Side-chain edits in a minibinder against a Pleosporaceae thioesterase domain-containing protein

The target is a thioesterase domain-containing protein from Pleosporaceae, modelled with this sequence: MSSDAPNDPDILAHVEKYWEDRKPSSPIYQFLLDDIKLTYAAKGVVRARLPLTKNHVNTHGSIHGSVSATLVDWVGGVAIAAWDNRSKTGVSTDIHISYLSGAKDGDTIEIEGRADKVGGTLAFTTATISKVVDGKPGPIVAMGSHTKFIKV

The starting design is a 92-residue minibinder: SNEENDKIGKQLKKEMKDLAKKVGLDKTKEFKDVLSKFVNAVKTKKVTQQDIYDLADKFVKVMFMAELTEDEFFRALRLATLLQRLLRRIMQ

Folding the sequences together gives this model.
Amino acid sequence: MSSDAPNDPDILAHVEKYWEDRKPSSPIYQFLLDDIKLTYAAKGVVRARLPLTKNHVNTHGSIHGSVSATLVDWVGGVAIAAWDNRSKTGVSTDIHISYLSGAKDGDTIEIEGRADKVGGTLAFTTATISKVVDGKPGPIVAMGSHTKFIKV
Amino acid sequence: SNEENDKIGKQLKKEMKDLAKKVGLDKTKEFKDVLSKFVNAVKTKKVTQQDIYDLADKFVKVMFMAELTEDEFFRALRLATLLQRLLRRIMQ
Repeated sequence: MSSDAPNDPDILAHVEKYWEDRKPSSPIYQFLLDDIKLTYAAKGVVRARLPLTKNHVNTHGSIHGSVSATLVDWVGGVAIAAWDNRSKTGVSTDIHISYLSGAKDGDTIEIEGRADKVGGTLAFTTATISKVVDGKPGPIVAMGSHTKFIKV
Repeated sequence: SNEENDKIGKQLKKEMKDLAKKVGLDKTKEFKDVLSKFVNAVKTKKVTQQDIYDLADKFVKVMFMAELTEDEFFRALRLATLLQRLLRRIMQ
């Protein structure tokens, strides 16, 4: 298997600005993802980490499926922005999520988003959410696919 | 099953043709090419993930050759989603 491309500081700065510009106008993203930190970017690939708090879990202390769905929704736009530094990433047409394991209040999760194809009208992205164990991504919490309509 | 996938494929083919006819695209080369590729993928059961992405993107691009009403716009996007789901099932 080939290794990942190195982190691209210019792409990382762009996606950080993309997120910074959008966070204030989205109460759902602001409430759930205020503490999310982008840690890696390359062409069409991003990674971010989010410490889970009481806002992210149900009464049993396990991550809500809706939080995972919000992360899949969020990272699709960020991955498209990482593809060609665009500032507008369209609207979602389909999100599919498989929930594979849990995560608790106090865990940190990592989400990786990939723009598998950025076409003329649609962009196709995938995402993986993992629990961070010993500083590295561990068990997979959820996987998703996310198609966006990107024609202006 | 292949039988179920064939049934869904026939229904999607009809819906794609009906929308294209409604907006005046059913006889264009561009629509016929996209429809032919979809039909062939369902028939042969041989399709890659990249083929699925290309086909969905191209279908929407072709439909946007017409000026679509809001209802027609959402119908086109729904059909693009449904063809992806069917072809993904066939690929797996």

The site on the target comprises strand residues Thr93, Asp94, Asp116, Lys117, Leu122, Phe124, Thr126, Thr147 and Phe149, together with loop residues Gly119, Gly120, Thr121 and Lys151. The binder faces it with helices 3 and 4. All structures and binding outcomes here come from computed models of the complex, and none is measured.

The first variant carries Val60Ile in binder helix 3, where valine rests against target Thr121, Leu122 and Phe149. This edit is predicted to disfavor binding relative to the starting design. The variant cannot be placed reliably on the target, which suggests that the space around valine is too tight for an extra carbon.

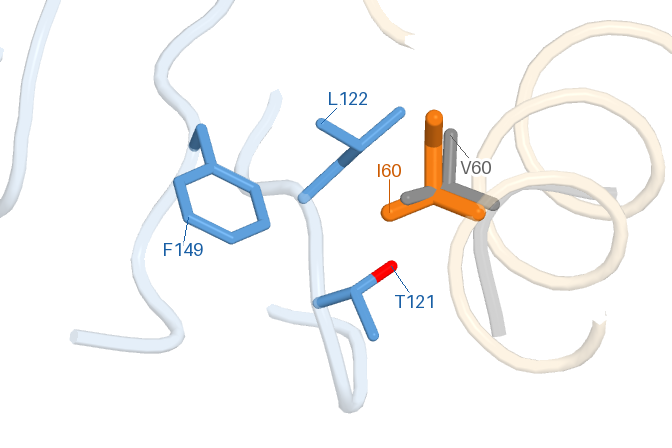
Val60Ile is shown with target Thr121, Leu122 and Phe149, with the old side chain in gray, the new one in orange and target residues in blue. These views use one predicted model apiece and draw its polar contacts as dashes; the discussion ignores those that don't recur across predictions.

Gln50Asn shortens a helix 3 side chain that only grazes target Lys117. The models rate it a neutral edit for binding, and it is not kept. Asparagine makes no lasting contact with the target, so the original touch probably contributes little.

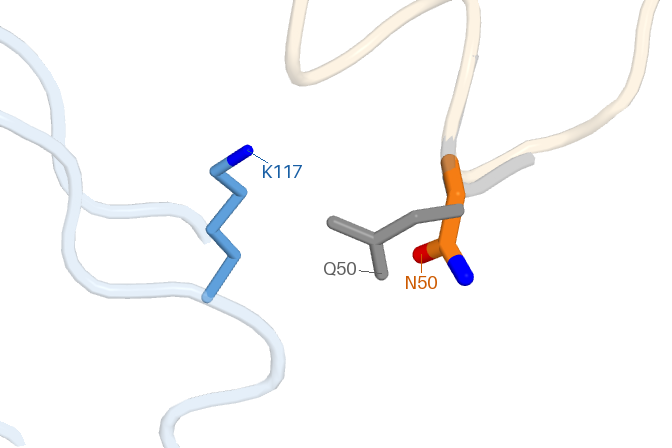
Gln50Asn is shown with target Lys117.

Gln11Glu adds a negative charge in binder helix 1, at a position with no consistent target contact. The variant is expected to bind about as well as the running best, which remains the starting design. Glutamate also stays clear of the target, the likely reason its charge matters little.

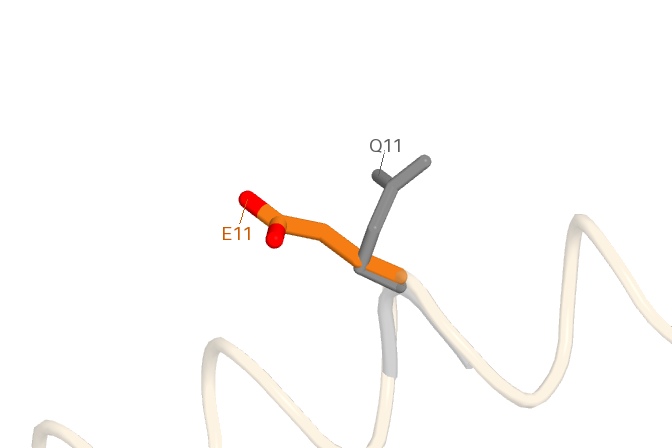
Gln11Glu is shown with no target residue near enough to draw.

Tyr53Ala removes a helix 3 ring that lies against target Asp116, Lys117 and Phe124, from a residue that also hydrogen-bonds to Asp116. The edit is predicted to strongly disfavor binding and is dropped. No dependable bound arrangement emerges, presumably because a methyl group replaces neither the broad aromatic surface nor the hydroxyl.

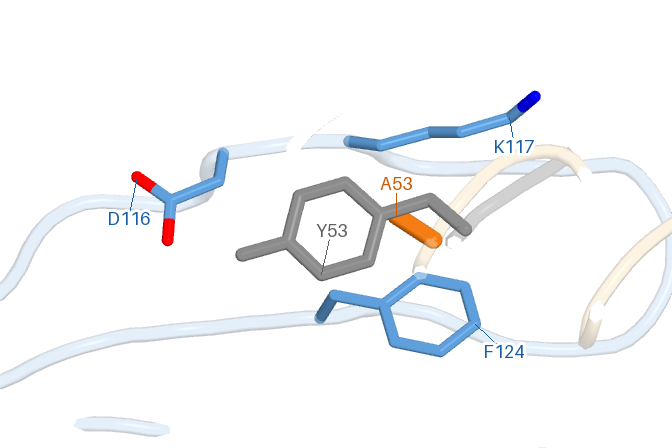
Tyr53Ala is shown with target Asp116, Lys117 and Phe124.

Asp57Thr and Thr81Tyr come together. Binder Asp57, in helix 3, contacts target Gly119 and Phe124 and hydrogen-bonds to the backbone of Gly120, Thr121 and Leu122 and to the Thr121 side chain. Binder Thr81, in helix 4, touches target Asp94. The pair is a large downgrade to modelled binding and is discarded. The binder's position becomes uncertain. Threonine may fit the target loop poorly, or tyrosine may crowd Asp94, but this variant cannot separate the effects.

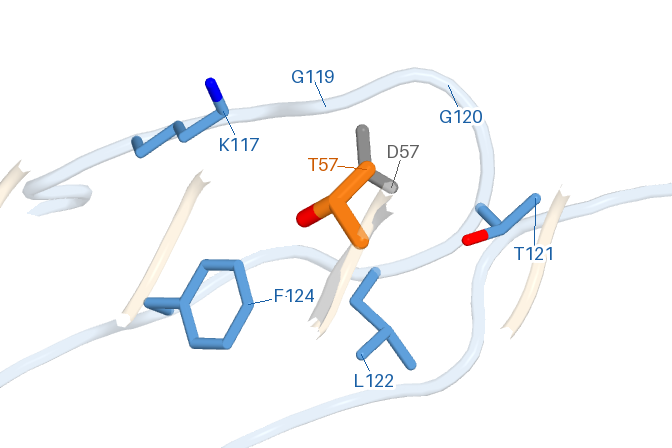
Asp57Thr is shown with target Lys117, Gly119, Gly120, Thr121, Leu122 and Phe124, with the variant overlaid on the earlier design's pose.

Lys61Thr replaces a helix 3 lysine that leans on target Thr121. The variant is predicted to bind more avidly than the running best and takes its place. Threonine keeps the contact and adds a hydrogen bond to Thr121. A short side chain with a hydroxyl plausibly suits this small polar partner better than a long, flexible, charged one.

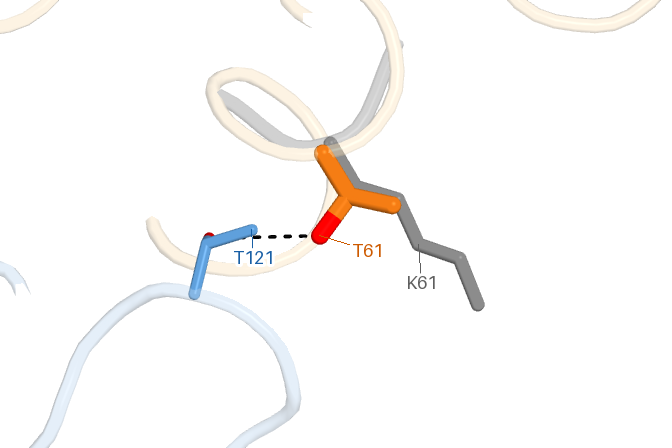
Lys61Thr is shown with target Thr121.

Asp57Leu puts a hydrophobic side chain of similar shape where aspartate hydrogen-bonds to the target backbone from Gly120 to Leu122. In the models this heavily disfavors binding, and aspartate stays. The variant finds no well-defined position on the target. Leucine's side chain cannot accept hydrogen bonds, so it would probably leave the backbone amides covered but unpaired.

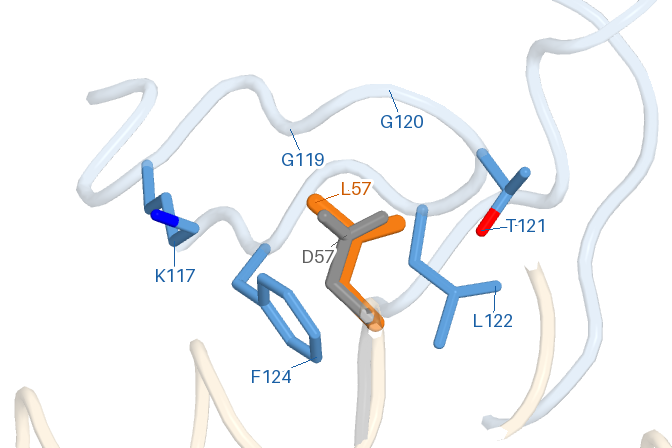
Asp57Leu is shown with target Lys117, Gly119, Gly120, Thr121, Leu122 and Phe124, with the variant overlaid on the earlier design's pose.

Ala56Ile enlarges a helix 3 residue that sits against target Phe124. It amounts to a downgrade in predicted binding and is not kept. Isoleucine still touches Phe124, so the contacts alone do not explain the result. Its branched bulk may hinder close approach, and it generally favors a helix less than alanine does.

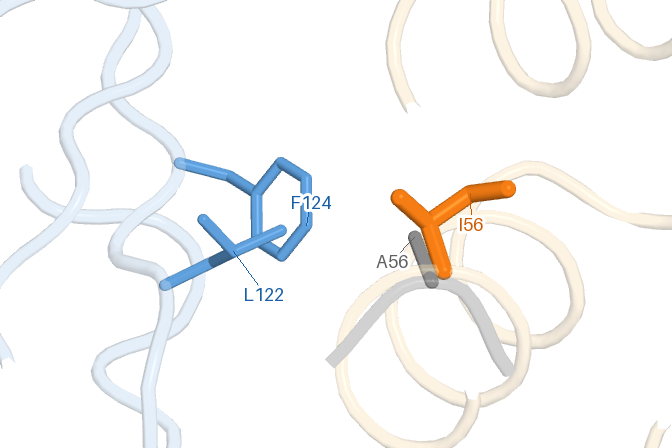
Ala56Ile is shown with target Leu122 and Phe124.

Tyr53Ala is next applied to the design carrying Thr61, where tyrosine still hydrogen-bonds to target Asp116 and contacts Lys117 and Phe124. The variant is expected to bind far less avidly than the running best and is set aside. Once more the complex is poorly defined, suggesting that the hydrogen bond from binder Thr61 cannot make up for the missing tyrosine.

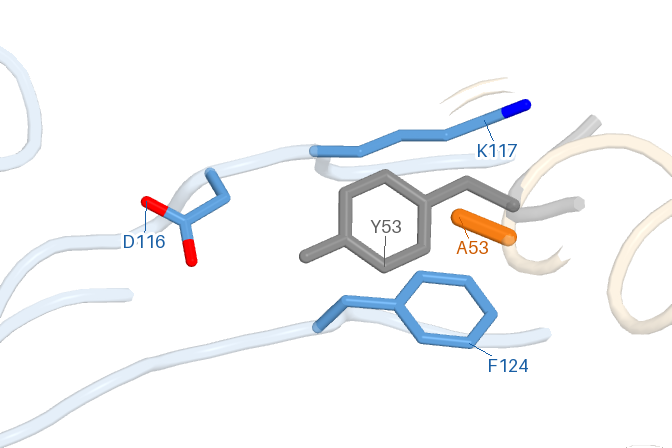
Tyr53Ala is shown beside target Asp116, Lys117 and Phe124.

Phe64Met exchanges a helix 3 ring, in contact with target Phe149 and Lys151, for an unbranched hydrophobic chain. The edit is predicted to favor binding and is carried forward with Thr61. Methionine meets the same target residues, so no new partner accounts for the gain. Its flexibility may let it settle against them more comfortably than a rigid ring.

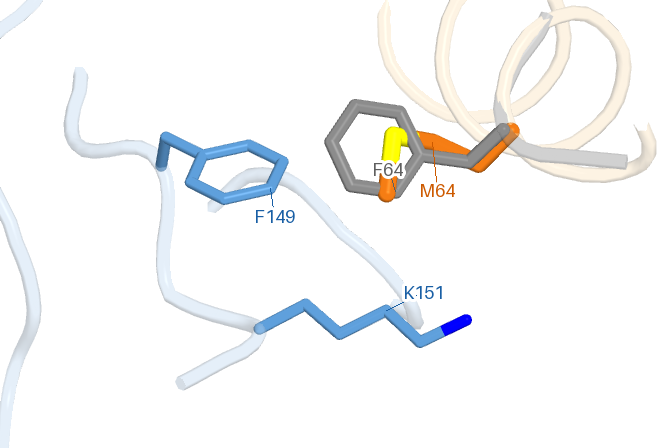
Phe64Met is shown with target Phe149 and Lys151.

Asp57Ala removes the binder carboxylate that engages target Gly120, Thr121 and Leu122. The computed result is a severe downgrade to binding, and the running best stands. The models give no trustworthy placement for this variant. Because alanine is unlikely to clash, the loss points to the missing polar interactions.

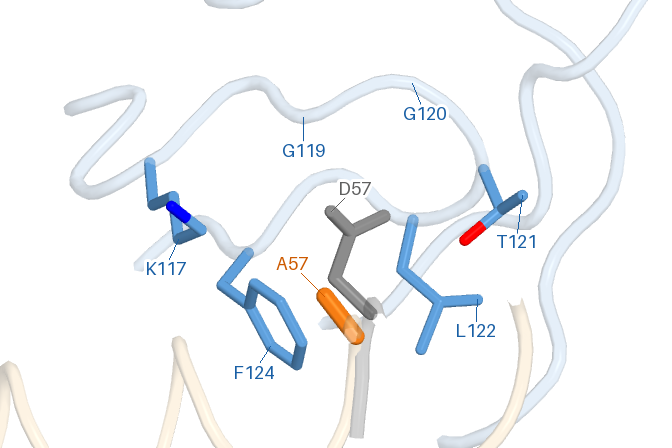
Asp57Ala is shown with target Lys117, Gly119, Gly120, Thr121, Leu122 and Phe124.

Tyr53Gln and Asp54Trp change neighbors in binder helix 3. The tyrosine contacts target Asp116, Lys117 and Phe124, and the aspartate forms a salt bridge with Lys117. The variant is predicted to bind much less avidly than the running best and is dropped. Glutamine still reaches Lys117 and Phe124 but loses Asp116, while tryptophan only brushes Lys117. Binder Gln84 also loses its contact with target Phe124. The missing ring, hydrogen bond and salt bridge may all contribute, and neither edit can be blamed alone.

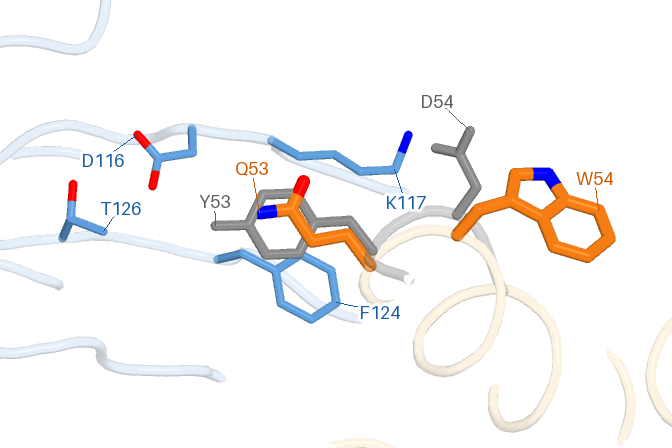
Tyr53Gln and Asp54Trp are shown with target Asp116, Lys117, Phe124 and Thr126.

Gly9Ala and Phe73Leu alter a helix 1 glycine with no stable target contact and a helix 4 ring that meets target Phe149. Together they favor modelled binding, and both join the running best. Alanine remains off the interface, and leucine keeps the Phe149 contact. Alanine may stabilize its helix, or leucine may fit the target ring better, but the contacts do not reveal which edit matters.

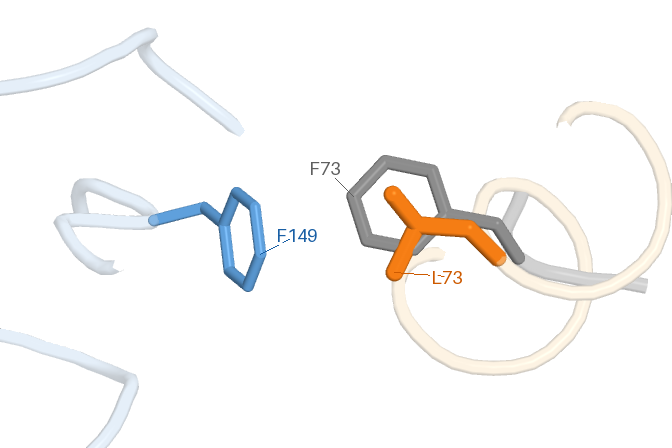
Phe73Leu is shown with target Phe149.

Lys45Arg, in a binder loop, and Asp51Glu, in helix 3, replace residues that do not regularly touch the target. The pair is neutral for predicted binding and is not retained. Neither new side chain engages the target and both charges are preserved, which probably explains the lack of effect.

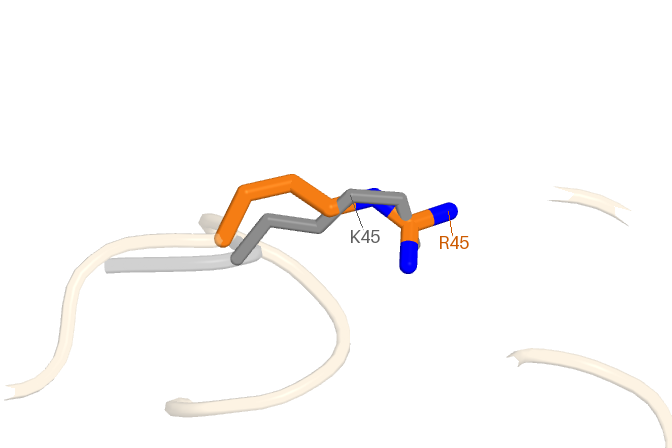
Lys45Arg is shown with no target residue near enough to draw.

Asp57Asn substitutes a neutral amide for the binder carboxylate. In the running best, Asp57 hydrogen-bonds to target Gly120, Thr121 and Leu122 and touches Lys117, Gly119 and Phe124. The variant is expected to bind less avidly and is not kept, although the loss is smaller than with leucine or alanine. Asparagine preserves all these contacts, so the difference may lie in charge. A carboxylate generally accepts stronger hydrogen bonds from backbone amides, and it may also be attracted to target Lys117.

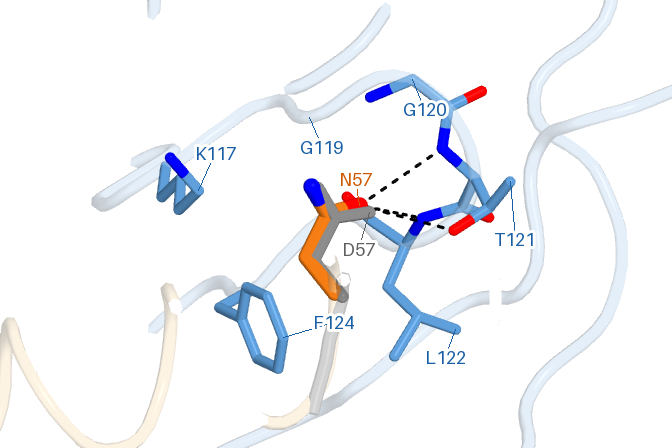
Asp57Asn is shown with target Lys117, Gly119, Gly120, Thr121, Leu122 and Phe124.

The best design overall carries Gly9Ala, Lys61Thr, Phe64Met and Phe73Leu. Its interface is confidently modelled, and its predicted binding is far better than that of the starting design. Its sequence is: SNEENDKIAKQLKKEMKDLAKKVGLDKTKEFKDVLSKFVNAVKTKKVTQQDIYDLADKFVTVMMMAELTEDELFRALRLATLLQRLLRRIMQ

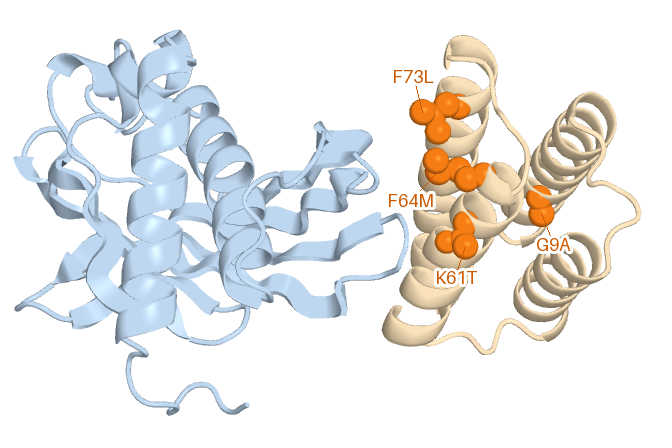
The final complex is shown with the target in pale blue, the binder in pale orange and the side chains that differ from the start as orange spheres.

Against this target, the predictions favor a binder anchored by Asp57 and Tyr53 in helix 3. Position 57 needs a carboxylate facing the target backbone from Gly120 to Leu122, and position 53 is best served by a tyrosine that hydrogen-bonds to target Asp116 while covering Lys117 and Phe124. Nearby, the models prefer compact binder residues: Ala56 against target Phe124, Val60 against Leu122 and Phe149, and Thr61 hydrogen-bonded to Thr121. Around target Phe149 they favor non-aromatic hydrophobic side chains, namely Met64 and possibly Leu73, which is tested only alongside Ala9.

The remaining contacts are not tested individually. Binder Asp54 and Arg85 form salt bridges with target Lys117 and Asp94, respectively. Binder Leu77 rests on target Thr93 and Phe149, and binder Thr81 on target Asp94, while binder Gln84 touches target Phe124 and hydrogen-bonds to Thr147. The predictions argue against removing the charge at binder position 57, losing the tyrosine at 53, or adding branched bulk at 56 or 60, and they show little to gain from the conservative polar swaps at 11, 45, 50 and 51.